A binder for this site on the mycofactocin system creatininase of Actinomycetota faces mixed chemistry. Exposed backbone and tryptophans lie beside helices bearing both acidic and basic side chains, so covering the nonpolar surface also means accommodating polar groups that would otherwise face water.

Target sequence: MASTDITVRDFTVVAVPLGSCEQHGPHLPLGTDSIIAEYLCQQLASQLDLIVVAPTIAISASGEHAGFAGTLSIGTEALSTVLTELVRSADWADAVIFINGHGGNAEAVTRALRTAKLEGRKAFAWWPSLSDADAHAGFAETSMMLAIAPHLVDMSRAQKGNTASLAELAPVLRAEGVIGVSANGILGDPRQANAQQGLEYLDQLQRSLSQFFSEHCVPALKP

The starting design is a 65-residue minibinder with three helices: MFMNDDANKYFAGRLVDLLIDKYTKEEVIAESEEFLRKAYRSDAFESEEDLLEVIEELKQDILSR

Its N-terminal loop lies along target residues 127 to 135, its first helix runs past the target's G103, E107 and R174, and its second helix reaches the target's R114 and W127. All structures and binding outcomes here are a model's predictions, not measurements. Substitutions always refer to the binder.

## Mutant 1: M3W+S42V

M3W+S42V leaves predicted binding about the same. In the N-terminal loop, W3 keeps methionine's backbone hydrogen bond to target L130 and trades contact with S129 for G103, A106 and P128. At the end of helix 2, V42 rests against target W126, W127 and F212, where serine made only glancing contact. The added packing brings no net gain, and the starting sequence remains the working design.

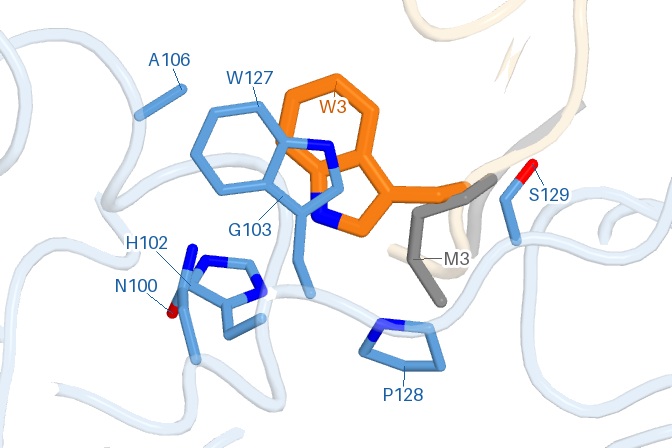
M3W near target G103, A106, W127 and P128, with the old side chain gray, the new one orange and target residues blue. These views use one predicted model apiece and draw its polar contacts as dashes; the description keeps to bonds found in a majority of the models.

## Mutant 2: F11Q

F11Q is predicted to bind worse and is dropped. In helix 1, F11 lies over target G103 and G104, whose lack of side chains lets a ring approach the backbone. The model cannot place the glutamine reliably, so loss of that cover is only a tentative explanation.

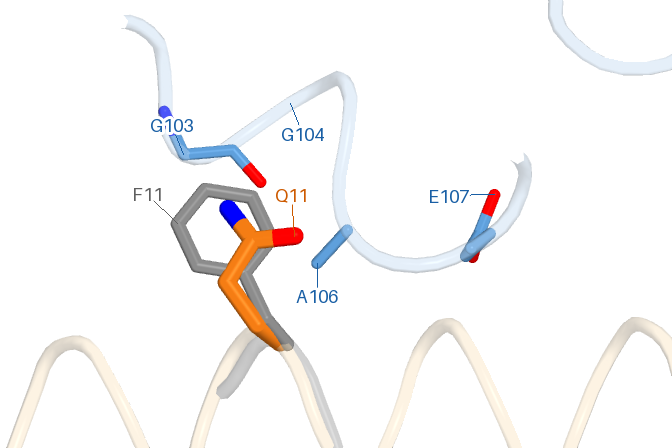
F11Q beside target G103, G104, A106 and E107.

## Mutant 3: L18V

L18V is computed to be neutral and is not kept. This helix 1 leucine only grazes target T76, E107 and R111, and valine still grazes the latter two. Neither nonpolar side chain seems to offer much to these charged neighbors.

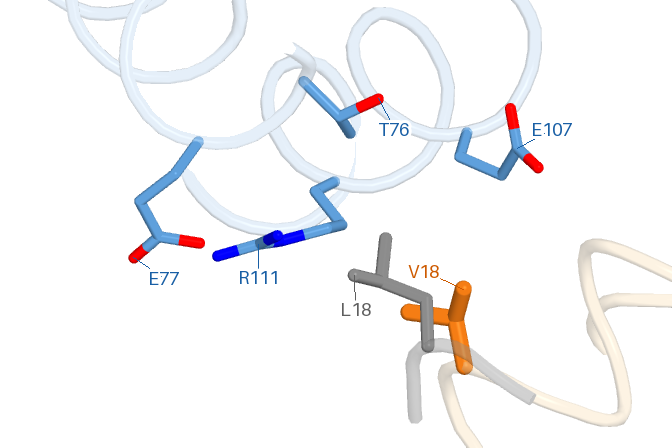
L18V with target T76, E77, E107 and R111.

## Mutant 4: D43N

D43N is far more likely to bind, by the model, and becomes the working design. In the loop after helix 2, aspartate has no stable partner, whereas asparagine hydrogen-bonds to target S208. The amide keeps nearly the same shape while removing a charge and adding a donor, which probably makes it easier to settle against the target. Nearby, binder R41 gains contact with target F212.

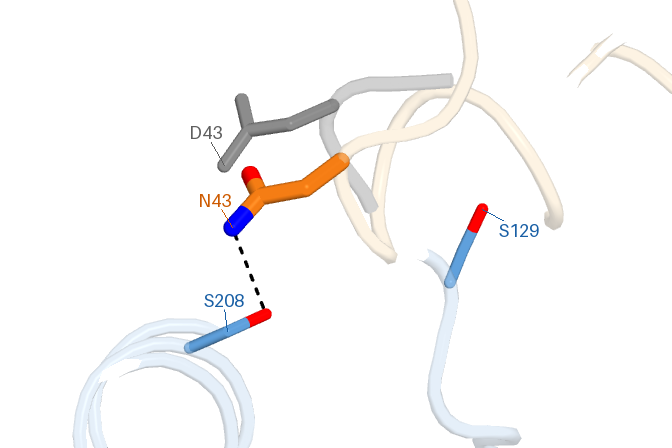
D43N near target S129 and S208.

## Mutant 5: L18K

L18K is predicted to bind far better and is carried forward with N43. Leucine leans on target R111 in this background, while lysine forms a salt bridge with target E107. Since valine changed little, charge pairing is a plausible cause. The binder also shifts, taking its M1 from target H102 and A135 toward I36, G101 and E141, so the benefit may not be wholly local.

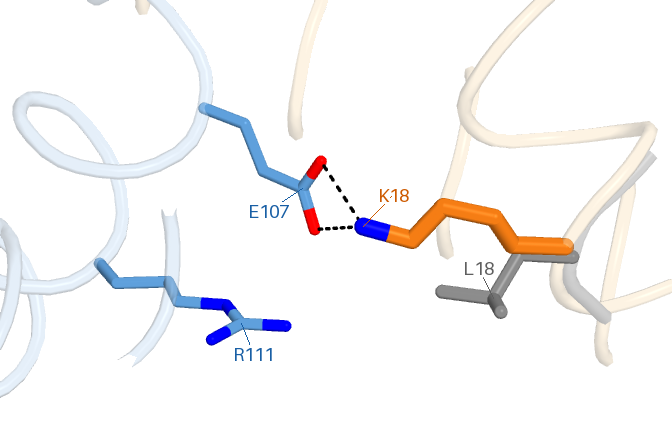
L18K with target E107 and R111, the old binder laid onto the new pose.

## Mutant 6: D17A+N43R

D17A+N43R is computed to be strongly unfavorable, and neither substitution is kept. Alanine removes the salt bridge from helix 1 to target R174. R43 reaches target E215 for a new salt bridge, but gives up asparagine's hydrogen bonds to S208 and the W127 backbone. Either loss could matter, and this mutant cannot separate them.

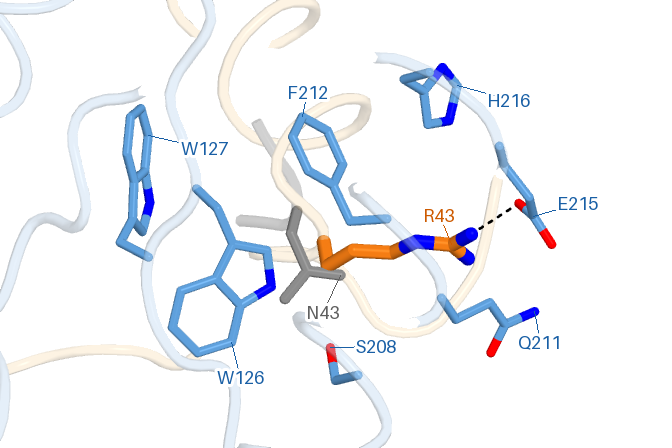
N43R among target W126, W127, S208, F212 and E215.

## Mutant 7: F35I

With F35I, the design is far less likely to bind, by the model, so phenylalanine stays. From helix 2, its ring spans target A106, E107 and T110, while isoleucine reaches only T110. The shorter, branched side chain apparently cannot cover this face of the target helix. Backbone hydrogen bonds from binder M1 and F2 also disappear.

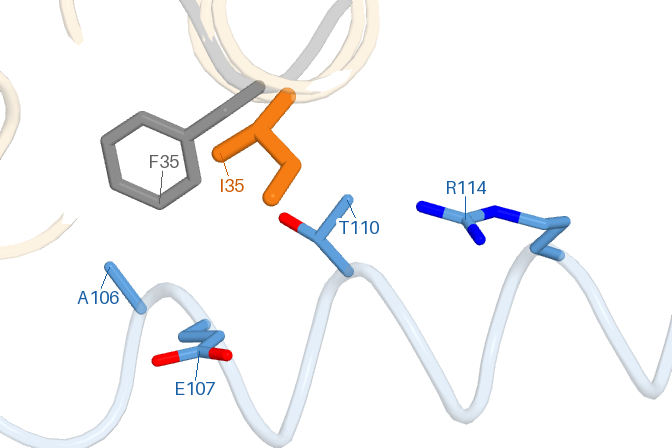
F35I against target A106, E107, T110 and R114.

## Mutant 8: E31W

E31W is predicted to bind worse and is set aside. The helix 2 glutamate pairs with target R114, but tryptophan finds no lasting contact. Although an indole can stack on arginine, here it seems to cost a salt bridge without replacing it.

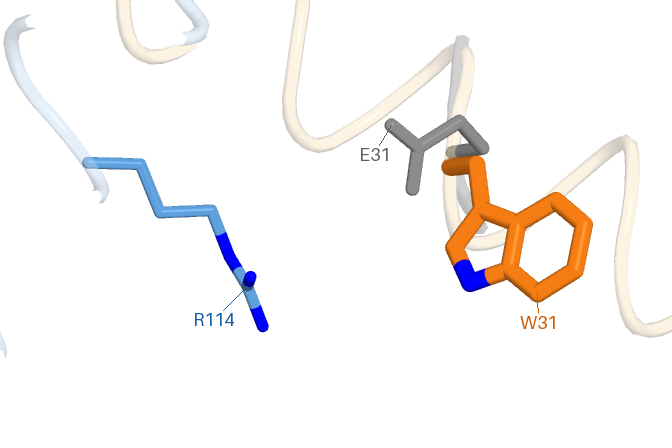
E31W near target R114.

## Mutant 9: N43I

The model finds N43I far less likely to bind, and the working design keeps asparagine. N43 touches target W126 and hydrogen-bonds to S208 and the W127 backbone, whereas isoleucine merely brushes S129. Together with the aspartate result, this suggests that removing the charge is not enough and that the amide's hydrogen bonds matter.

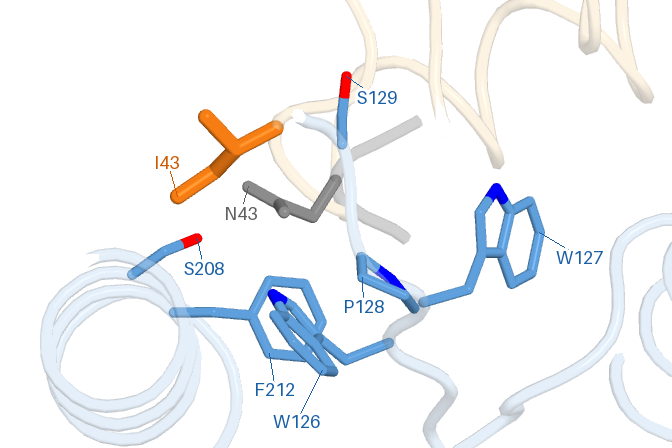
N43I with target W126, W127, S129 and S208.

## Mutant 10: D17Y

D17Y is computed to be highly unfavorable and is discarded. Tyrosine still lies against target R174 but cannot supply aspartate's salt bridge. This single substitution points to a need for negative charge at binder position 17, consistent with the earlier pair containing D17A.

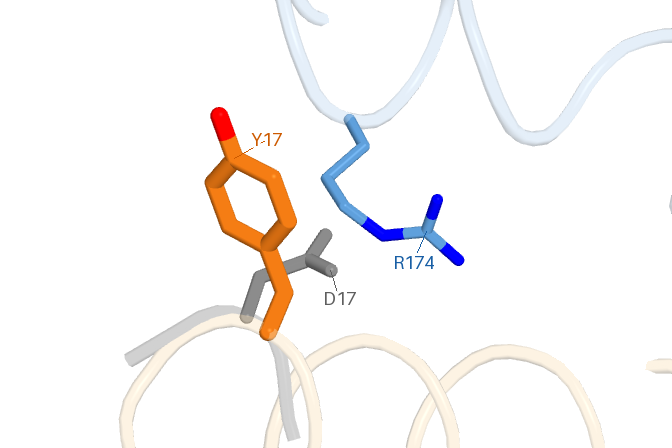
D17Y beside target R174.

## Mutant 11: L15K

Predicted binding is far worse with L15K, so leucine is retained. In helix 1, L15 only skims target E107. Lysine forms a salt bridge there but also comes close to the positive charge of target R111. With binder K18 already paired to E107, another cation may add more repulsion and desolvation cost than attraction.

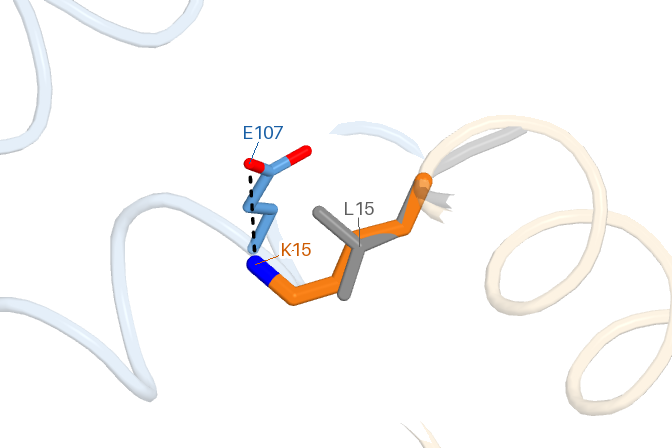
L15K next to target E107.

## Mutant 12: Y10N

Y10N is far less likely to bind, by the model, and is not adopted. The helix 1 tyrosine covers target A170, L173 and R174, a patch that a small amide is probably unable to span. The mutant's placement is uncertain, so its own contacts cannot be described.

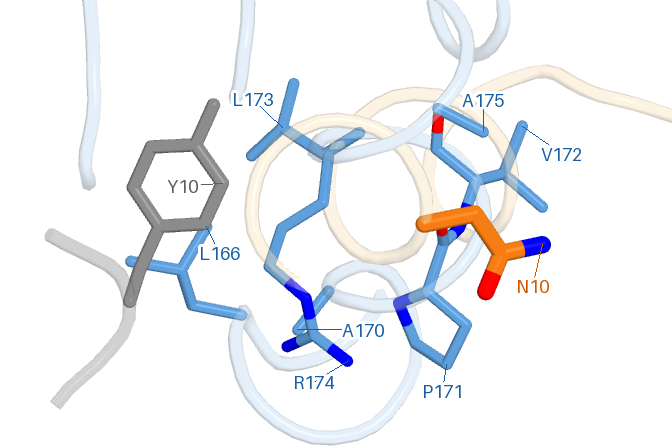
Y10N near target L166, A170, L173 and R174, the mutant laid onto the earlier design's pose.

## Mutant 13: F2H+M3Y

F2H+M3Y makes no clear difference to predicted binding, and the working design stands. Histidine loses F2's packing against target A135, H136 and L187, along with its backbone hydrogen bond to A135. Y3 keeps the backbone bond to target L130 and exchanges M144 for A133 and E141. One substitution may offset the other, or the loop may simply tolerate both.

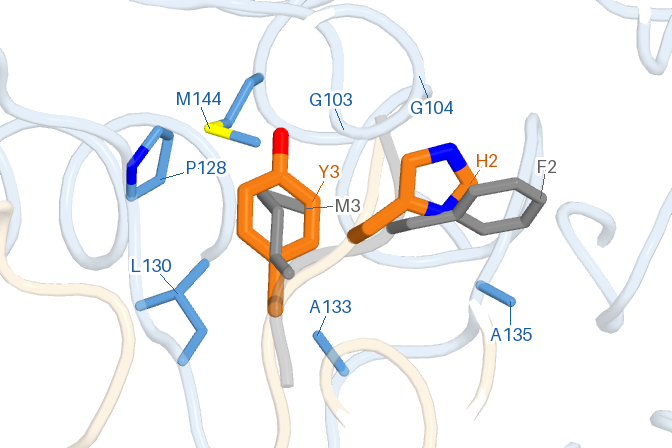
F2H+M3Y among target P128, L130, A133, A135 and M144.

## Mutant 14: F11N

F11N is predicted to bind far worse and goes no further. Asparagine replaces the ring's cover of target G103 and G104 with a hydrogen bond to the G103 backbone and contact with A106. Meanwhile, binder M1, F2 and A44 lose backbone hydrogen bonds to the target. The short amide may reach its partner only at the expense of the surrounding fit.

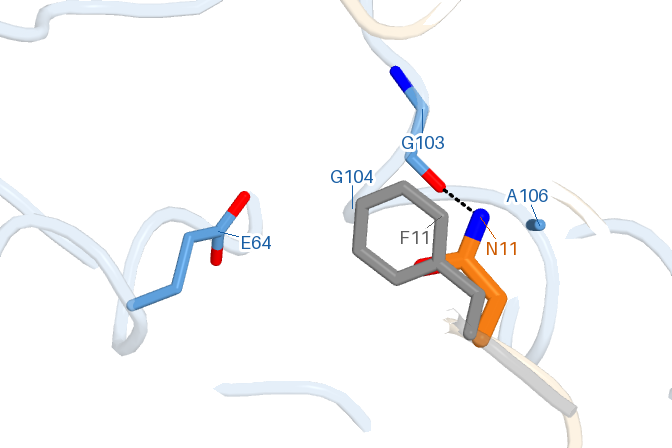
F11N with target E64, G103, G104 and A106.

## Mutant 15: A39L

A39L is computed to be favorable and joins the working design. Both residues contact target W127 from helix 2, but leucine presumably buries more of the indole. Binder N43 also gains contact with target F212, while binder S42 loses its packing against W127.

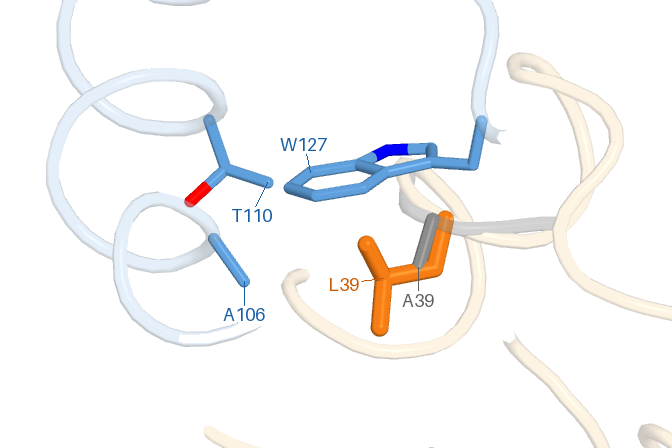
A39L beside target A106, T110 and W127.

## Mutant 16: F11Q+R41D

F11Q+R41D is more likely to bind, by the model, and both substitutions are kept. In place of the ring's packing, Q11 hydrogen-bonds to the target's G103 backbone and touches A106. Asparagine made the same contacts, but glutamine's extra length may accommodate them more easily. At position 41 in helix 2, arginine and aspartate alike only graze target F212, so those contacts explain little.

F11Q alone was unfavorable in the starting design. The difference could come from R41D, from the substitutions adopted since, or from both, so neither member of the pair can take the credit.

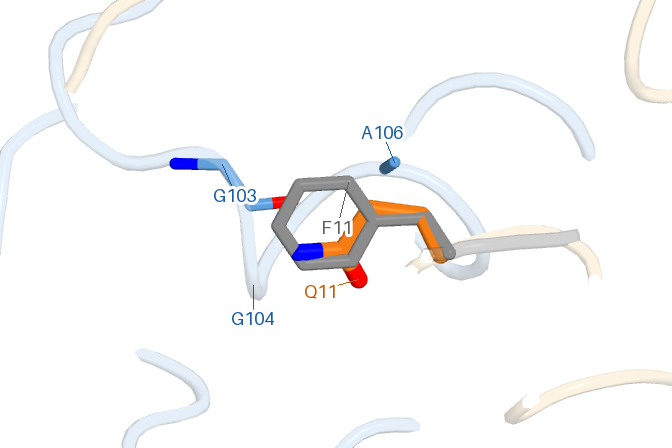
F11Q near target G103, G104 and A106.

## Mutant 17: M3I

The prediction for M3I is worse binding, and methionine remains. M3 contacts target G103 and W127 while making backbone hydrogen bonds with P128, S129 and L130. Isoleucine stays only loosely near that stretch. Branching close to the main chain may hinder the pairing, since tryptophan and tyrosine both preserved the L130 bond in earlier mutants.

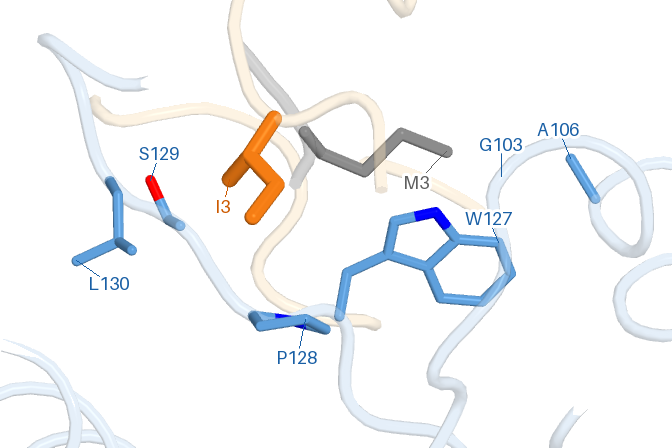
M3I along target W127, P128, S129 and L130.

## Mutant 18: L58V

L58V is about as likely to bind as the working design, by the model, and is not carried forward. Position 58 lies in helix 3, where neither side chain makes sustained contact with the target.

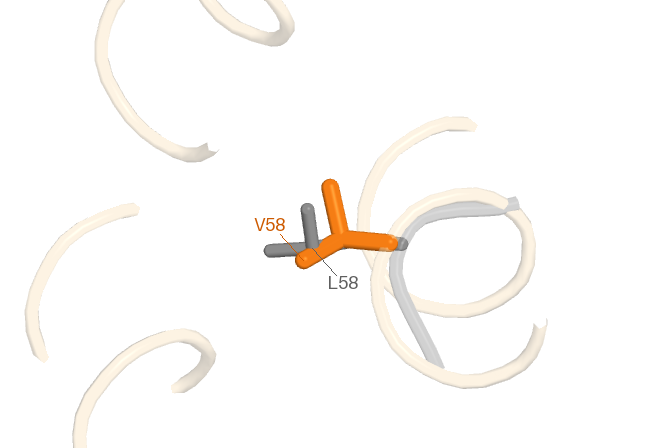
L58V, with no target residue close enough to be drawn.

## What the target wants

The best design overall carries F11Q+L18K+A39L+R41D+D43N and is predicted to bind far better than the start, with a confidently modelled interface.

Its sequence: MFMNDDANKYQAGRLVDKLIDKYTKEEVIAESEEFLRKLYDSNAFESEEDLLEVIEELKQDILSR

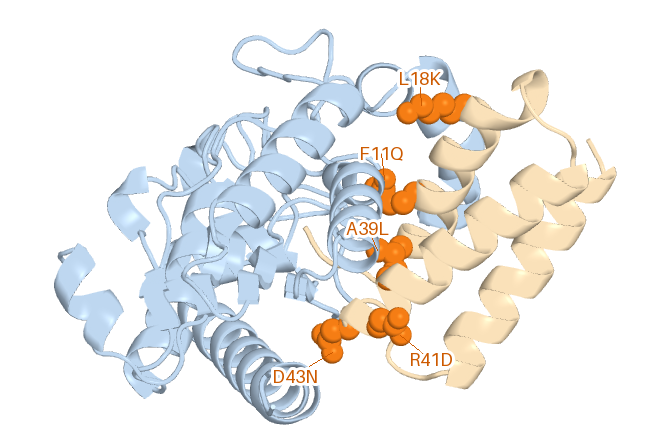
The final complex, with the target pale blue, the binder pale orange and side chains that differ from the start as orange spheres.

The predictions favor a small neutral amide at binder position 43, where asparagine links the target's S208 and W127 backbone. They also favor matched charges: binder D17 for target R174, K18 for target E107 and E31 for target R114. Nonpolar cover is best supplied by aromatic rings at binder positions 10 and 35, over the target's A170 to R174 patch and A106 to T110 helix face respectively, and by leucine at 39 against target W127.

The binder's N-terminal loop should keep its backbone paired with target L130, which methionine at position 3 allows. Position 11 depends on context: phenylalanine is preferred to glutamine in the starting design, while glutamine is supported only alongside D41 in the later one.

The model disfavors isoleucine at binder positions 3, 35 and 43, asparagine at 10 and 11, and aromatic replacements for the acids at 17 and 31. It also disfavors lysine at 15, near target R111, so any proposed salt bridge should be weighed against all the charges around it.